The starting design was a nanobody set against a response regulatory domain-containing protein from Actinomycetota. Its CDR3 ran along a target strand and the loop after it, while CDR1 and CDR2 met a neighbouring helix and nearby acidic residues.

Target: MARDFTQSPVRVVIVDDHRLFVDALALLLGHDERLDVIGTASDGPTAIDLAVDGNAEVAVIDVRMPEVDGIETAKRLKKRSPETSVILVTGLDEPQIAVQAKEAGAVALLKKGALHDQLKEAIIAAASSRQLTKN

Starting nanobody: QVQLVESGGGLVQPGGSLRLSCAASGIIGSILRAGWYRQAPGKQRELVARSITGLPTKYADSVKGRFTISRDNDKSTVYLQMNSLKPEDTAVYYCNIFARLADDYGYRESWGQGTQVTVSS

Structure prediction before any mutation:
């Protein structure tokens, strides 16, 4: 049977070093009863611990972060929690980012400008037991 | 870090009432999401009531009309008023809160340690 996300919301972590952006995403996603944001983080190492300890199903990770960037964060998270799906978010249209995102095991790469329209459904798709990221 | 202190549980006769409280410390601003969950022996944890700012409150079907979740944001406290209690309501009740931390750490979900509610038949 298909999961009823309003009864069993998707557990989500948001990672971005920009405070106002993170707060905006927490509010945006927090207004969807299918989603339970369990925390936000401003750096990769903190985000990984949060995701592992909180049993995150989806991590939304900004690509560009100081020190440990989003690609590296995604790689480390997949090692620590292979069942956590990663959605990467970028402000830039760089062809190399798409290749890196796929190699890091991300299930999606979204542009920051498209998040309002696409992020919620991308999270739901990532949490589905019938995820088709390679198809 | 968010710390949650739950209180108000205990033993009550069928038909009775209890009010659970969950006081949070270490947060700033309003609680964005508050919930109560319960777990009876041998069962999985289930949602009892959930309040998200700006959205209608959600209740489990088994408690609708008997339980009411509410919040006091000035005290950073979440309540569950439980009326017309039944033996089937016997469980450990857990508070769950999502709010912004007082430090520069962002938003965090936190769980209480649980409070026992026993409704003796």

Numbering is sequential along each chain, not by an antibody scheme. All structures and outcomes here were computed, and none was measured in a lab. Each step applied swaps to the nanobody baseline, the best design so far.

## Step 1: L55R, K58R

In CDR2, Leu55 had packed on target His31, and Lys58 had hydrogen-bonded to target Thr6. The pair ranked better and became the baseline. Both arginines formed salt bridges with target Glu33, and Arg58 still held Thr6. Pairing with this acidic loop residue probably helped, though neither swap was tested alone.

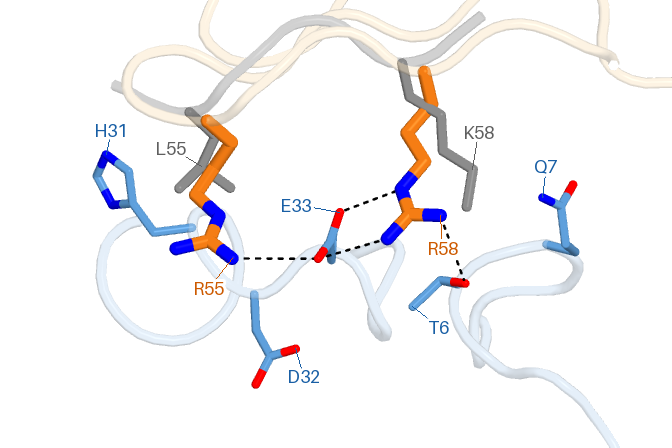
K58R and L55R near target Thr6, His31 and Glu33, with old side chains gray, new ones orange and target residues blue. Dashes in these pictures mark polar contacts in a single prediction; the text goes by what most predictions agree on, which may be fewer bonds.

## Step 2: R33K

Arg33 in CDR1 had made a salt bridge with target Asp36, packed against it and hydrogen-bonded to the Val37 backbone. Lysine was predicted to impair binding severely. Only the salt bridge survived, and binder Arg50 also lost Asp36. Charge alone seemed insufficient: arginine's broad guanidinium can engage side chain and backbone together.

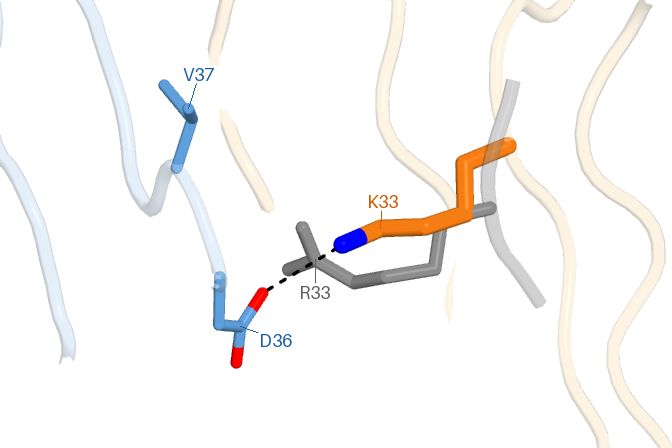
R33K beside target Asp36 and Val37.

## Step 3: L32H, R33F, F98I, R108E

Leu32 had rested on target Leu27, and Arg33 on Asp36. In CDR3, Phe98 had covered target Val37 and Ile38, while Arg108 reached Thr40 and Leu50. The variant ranked far worse, with no reliable placement on the target. Losing Arg33 might have sufficed, but the other swaps could have contributed.

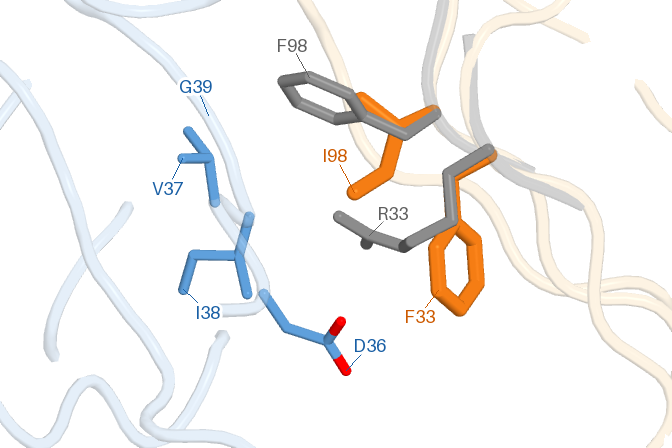
F98I and R33F, overlaid on the earlier pose, by target Asp36, Val37 and Ile38.

## Step 4: I52H, R58K

Ile52 in CDR2 had packed on target Glu33, and Arg58 had linked Glu33 and Thr6. These swaps were expected to reduce affinity. His52 found target Gly30, but Lys58 held only the Thr6 backbone. Both salt bridges gained in step 1 disappeared, a plausible cause.

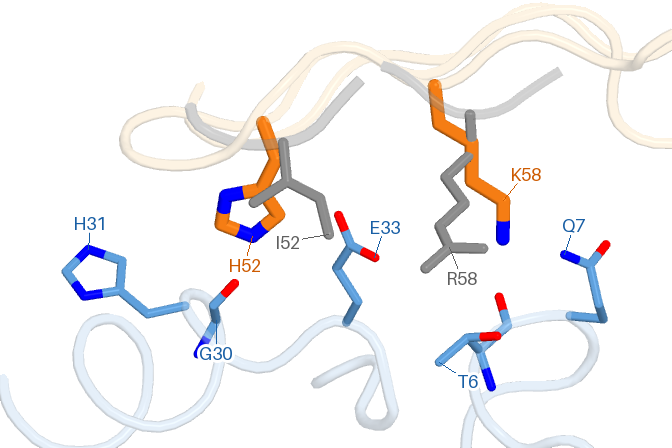
R58K and I52H near target Thr6, Gly30 and Glu33.

## Step 5: Y107Q

Tyr107 in CDR3 had lain against target Asp23 and Ala26, its backbone hydrogen-bonded to Thr40. Glutamine left the ranking essentially unchanged and was not kept. It gave up the helix contacts but packed on Thr40 and preserved the backbone bonds, suggesting that the tyrosine ring was dispensable.

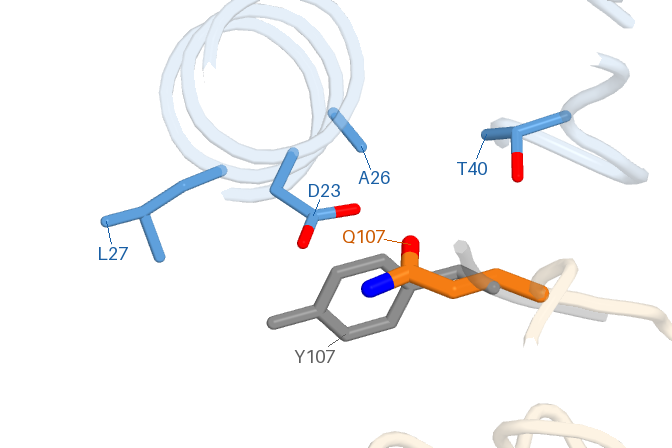
Y107Q among target Asp23, Ala26 and Thr40.

## Step 6: R33S

This swap shortened Arg33, the partner of target Asp36 and Val37. Predicted binding was greatly diminished, and no trustworthy pose emerged. Serine has neither arginine's reach nor its charge, and its effect as a lone swap pointed to Arg33 as an anchor.

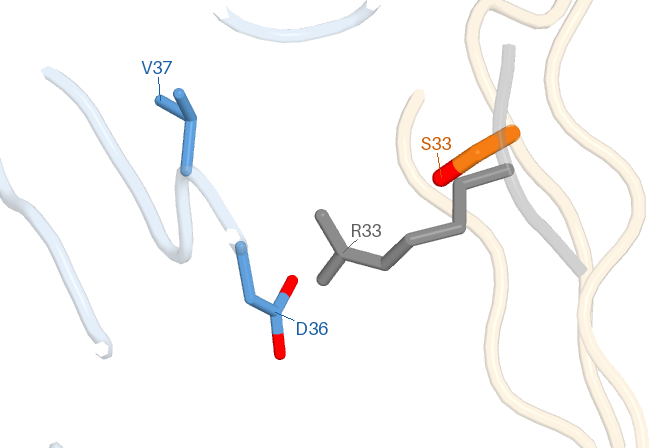
R33S by target Asp36 and Val37.

## Step 7: R58Y, Y105S, G106Y, R108K

Arg58 had held target Thr6 and Glu33. Tyr105 and Gly106 had only grazed target Thr40, whose backbone accepted a hydrogen bond from Arg108. The combination ranked much worse. Tyr106 gained packing on target Arg19, Val22, Thr40 and Ser42, but the other new residues made only glancing contact. Losing both arginines' polar bonds probably outweighed that gain.

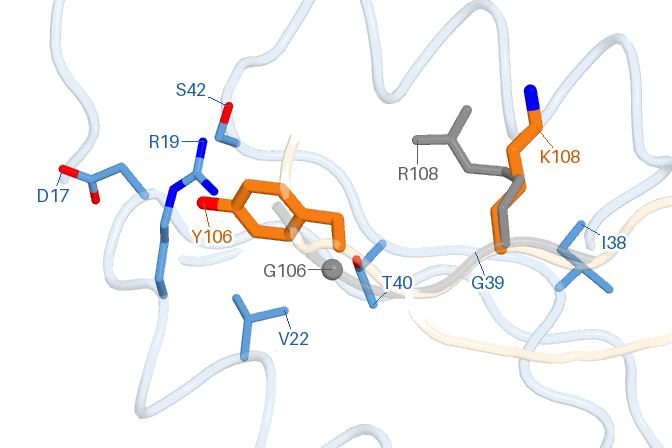
G106Y and R108K near target Arg19, Val22, Thr40 and Ser42.

## Step 8: L32N, R58K, R100E, E109K

Leu32 had touched target Leu27, and Arg58 Thr6 and Glu33. In CDR3, Arg100 had paired with target Asp23 despite nearby Arg19, and Glu109 with target Arg11. The set was predicted to impair binding. Glu100 switched to Arg19 but sat near like-charged Asp23, while Lys109 took Asp36 and binder Arg33 lost it. The reversed charges thus found partners, apparently at the expense of established ones. Asn32 also scarcely reached Leu27, and Lys58 missed Glu33.

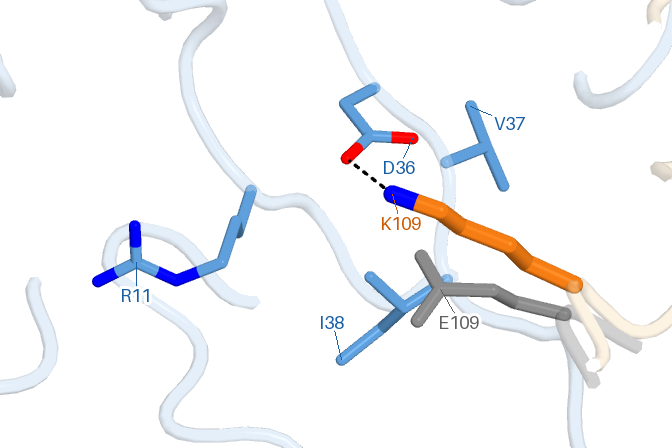
E109K near target Arg11, Asp36 and Ile38.

## Step 9: R33V, R55D

Arg33 and Arg55 had formed salt bridges with target Asp36 and Glu33, respectively. A large loss of affinity was expected, and the nanobody could not be placed with confidence. Valine cannot replace arginine's polar bonds, and aspartate would probably repel Glu33.

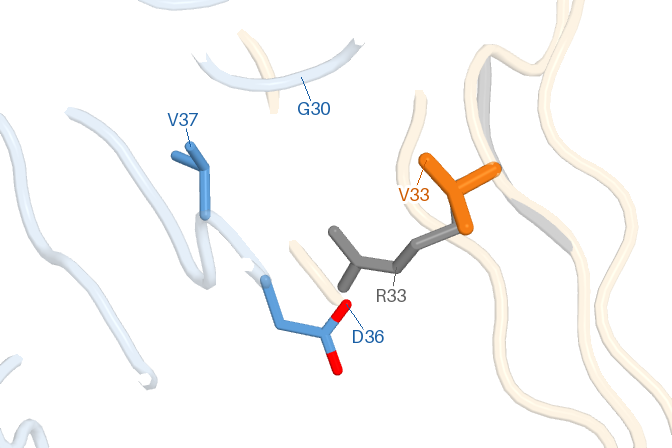
R33V, overlaid on the earlier pose, near target Gly30, Asp36 and Val37.

## Step 10: T53I, R55T, F98L, E109L

Thr53 in CDR2 had brushed target His31, and Arg55 had paired with Glu33. Phe98 had packed on target Val37 and Ile38, and Glu109 had paired with Arg11. The result ranked far worse. Ile53 and Thr55 contacted His31, but both salt bridges went and Leu98 reached only Val37. Leu109 kept the backbone bond to Ile38 yet laid a nonpolar side chain against Asp36, probably a poor match.

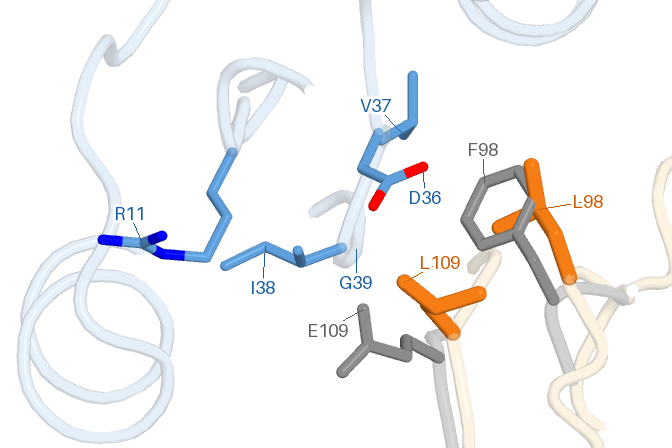
E109L and F98L by target Arg11, Asp36, Val37 and Ile38.

## Step 11: L32F, R33H, F98Y, E109L

Leu32 and Phe98 had packed on target Leu27 and Val37, while Arg33 and Glu109 paired with Asp36 and Arg11. Together the swaps were predicted to diminish binding sharply, leaving no dependable pose. Histidine is shorter than arginine and mostly neutral, so position 33 was again a suspect, although the swaps could not be separated.

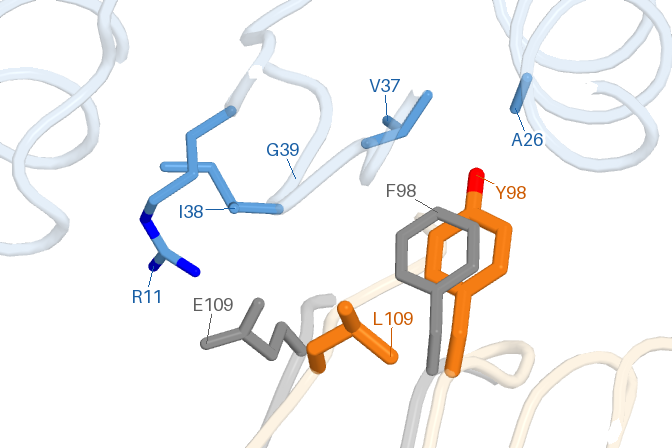
F98Y and E109L, overlaid on the earlier pose, near target Arg11, Val37 and Ile38.

## Step 12: T53V, F98L, Y105R, R108E

Thr53 and Tyr105 had lightly touched target His31 and Thr40. Phe98 had covered Val37 and Ile38, and Arg108 had engaged Thr40 and Leu50 of the target. This design also ranked far below the baseline. Val53 and Arg105 stayed marginal, Leu98 lost Ile38, and Glu108 lost both of arginine's contacts. The thinner CDR3 grip was the likely cost.

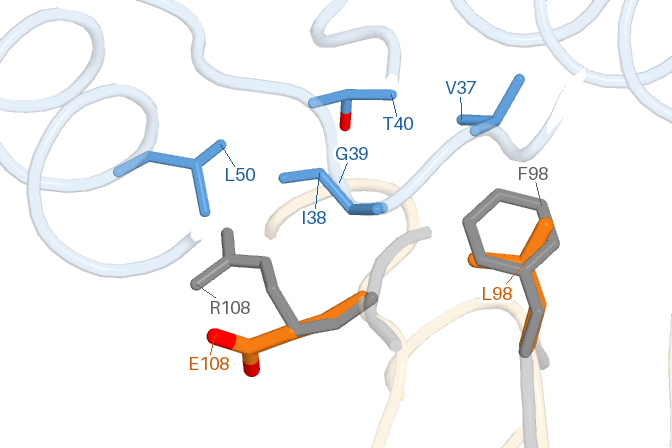
R108E and F98L near target Val37, Ile38, Thr40 and Leu50.

## Step 13: R100L

Arg100 had bridged to target Asp23 while lying close to like-charged Arg19. Leucine was expected to reduce affinity greatly. It made no consistent contact with the target, suggesting that the salt bridge was worth more than the neighbouring repulsion cost.

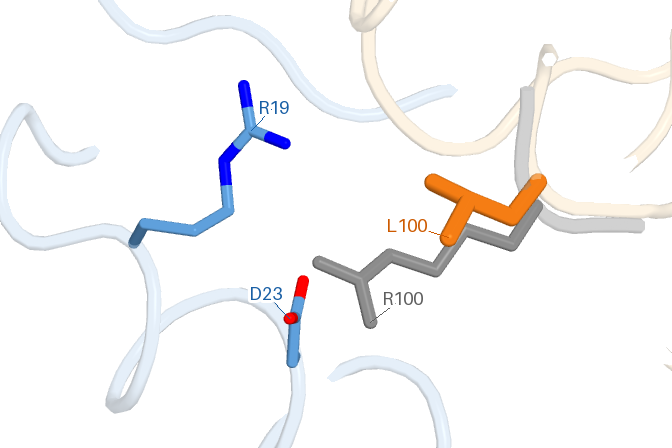
R100L by target Arg19 and Asp23.

## Step 14: R58L, Y107S

Arg58 had bonded to target Thr6 and Glu33, and Tyr107 had packed on Asp23 and Ala26. The pair ranked much worse. Leu58 only skimmed Thr6, while Ser107 kept just the backbone bonds to Thr40. Since glutamine had been tolerated at 107, losing Arg58 was the likelier cause, though serine's small size may have mattered.

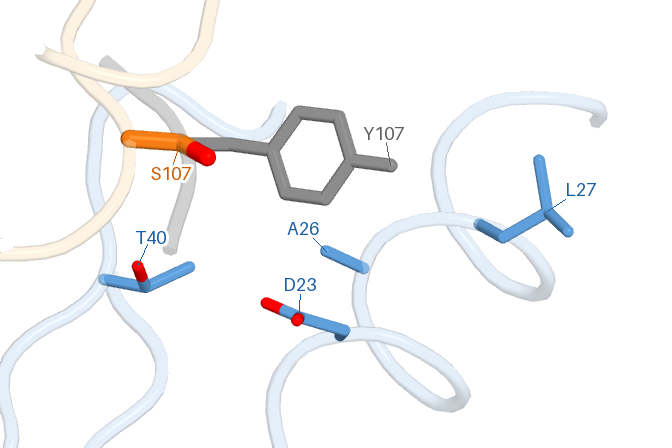
Y107S among target Asp23, Ala26 and Thr40.

## Step 15: R100E, E109Q

Arg100 had paired with target Asp23, and Glu109 with target Arg11. The prediction was for heavily impaired binding. Glu100 again reached Arg19 while facing Asp23. Gln109 held Ile38 but lacked the Arg11 salt bridge, and binder Arg50 lost Asp36. One new ion pair apparently could not offset these losses.

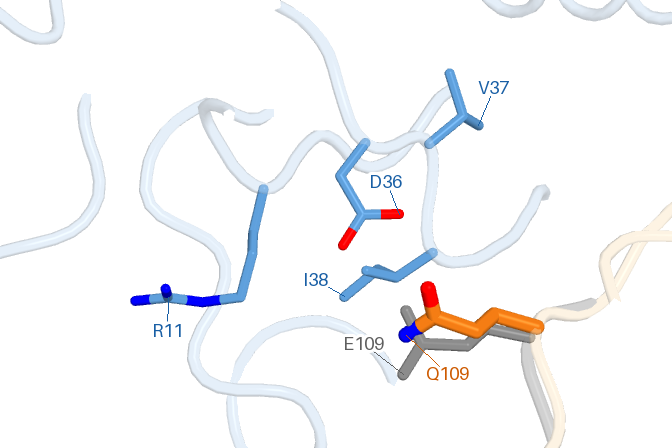
E109Q by target Arg11, Asp36 and Ile38.

## Step 16: L32F

Leu32 in CDR1 had packed only on target Leu27. Phenylalanine was predicted to boost binding and entered the baseline. Its ring spread across target Leu27, Gly30 and His31, and binder Tyr107 now touched Leu27 too. Glycine leaves room on a helix face, which the ring probably filled.

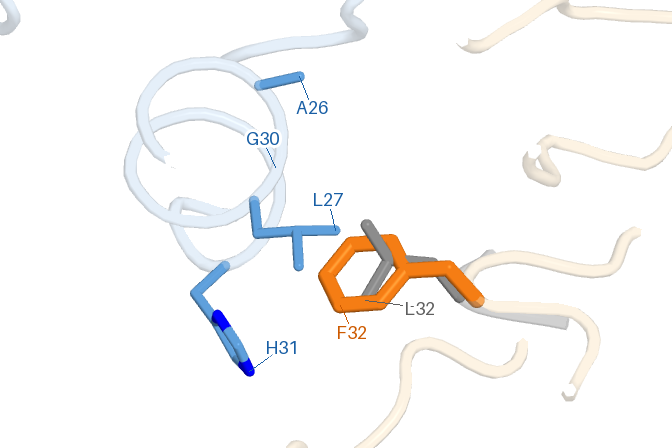
L32F against target Leu27, Gly30 and His31.

## Step 17: T53V, T57P, Y105W, Y107W

Thr53 had made a backbone hydrogen bond to target His31, and Thr57 had no lasting contact. Tyr105 had grazed target Thr40, while Tyr107 bonded to it and packed on Asp23 and Leu27. The swaps were expected to enhance affinity and were kept.

Trp105 packed on target Asp17, His18, Arg19, Val22 and Ser42. Trp107 hydrogen-bonded to Asp23 and covered Ala26, Leu27 and Thr40, retaining its backbone bonds. Val53 kept the His31 bond, and Pro57 stayed clear of the target. The large indoles offered the likeliest explanation, but no swap was isolated.

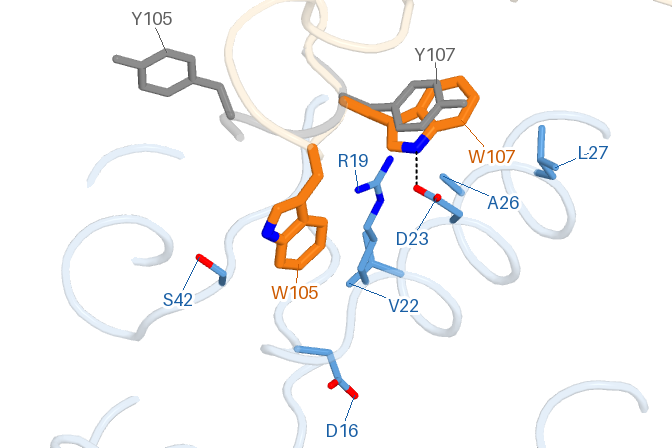
Y107W and Y105W near target Arg19, Val22, Asp23, Ala26 and Leu27.

## The final design

The best design combined steps 1, 16 and 17, ranked far better than the start and had a confidently predicted interface.

Final nanobody: QVQLVESGGGLVQPGGSLRLSCAASGIIGSIFRAGWYRQAPGKQRELVARSIVGRPPRYADSVKGRFTISRDNDKSTVYLQMNSLKPEDTAVYYCNIFARLADDWGWRESWGQGTQVTVSS

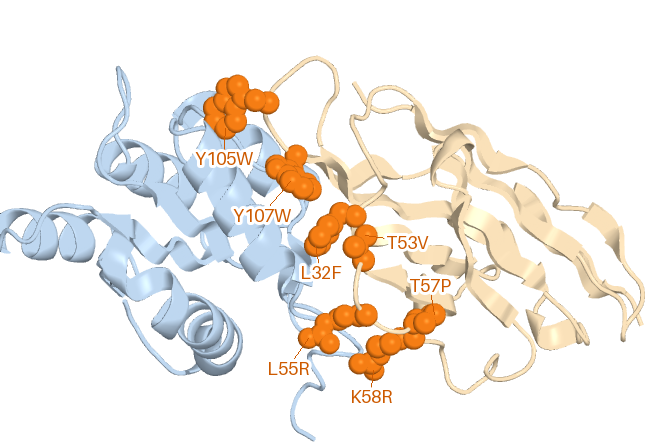
The final complex, with the target pale blue, the binder pale orange and side chains that differ from the start as orange spheres.

The predictions favored arginines facing this target's acidic residues. The clearest cases were binder Arg33, on Asp36 and the Val37 backbone, and Arg100, on Asp23. Binder Arg50 also paired with Asp36, and arginines at 55 and 58 suited target Glu33, though only Arg58 retained that salt bridge at the end.

Aromatic bulk was favored along the target helix: phenylalanine at binder position 32 and, on evidence from grouped swaps, tryptophan at 105 and 107. The CDR3 backbone bonds to target Ile38 and Thr40 persisted, supported by binder Phe98 on Val37, Arg108 on Thr40 and Glu109 on Arg11, although those side chains were never tested singly.

The predictions argued against replacing Arg33, even with lysine, against removing the positive charge at 100, and against trading established salt bridges for nonpolar packing or reversed charges.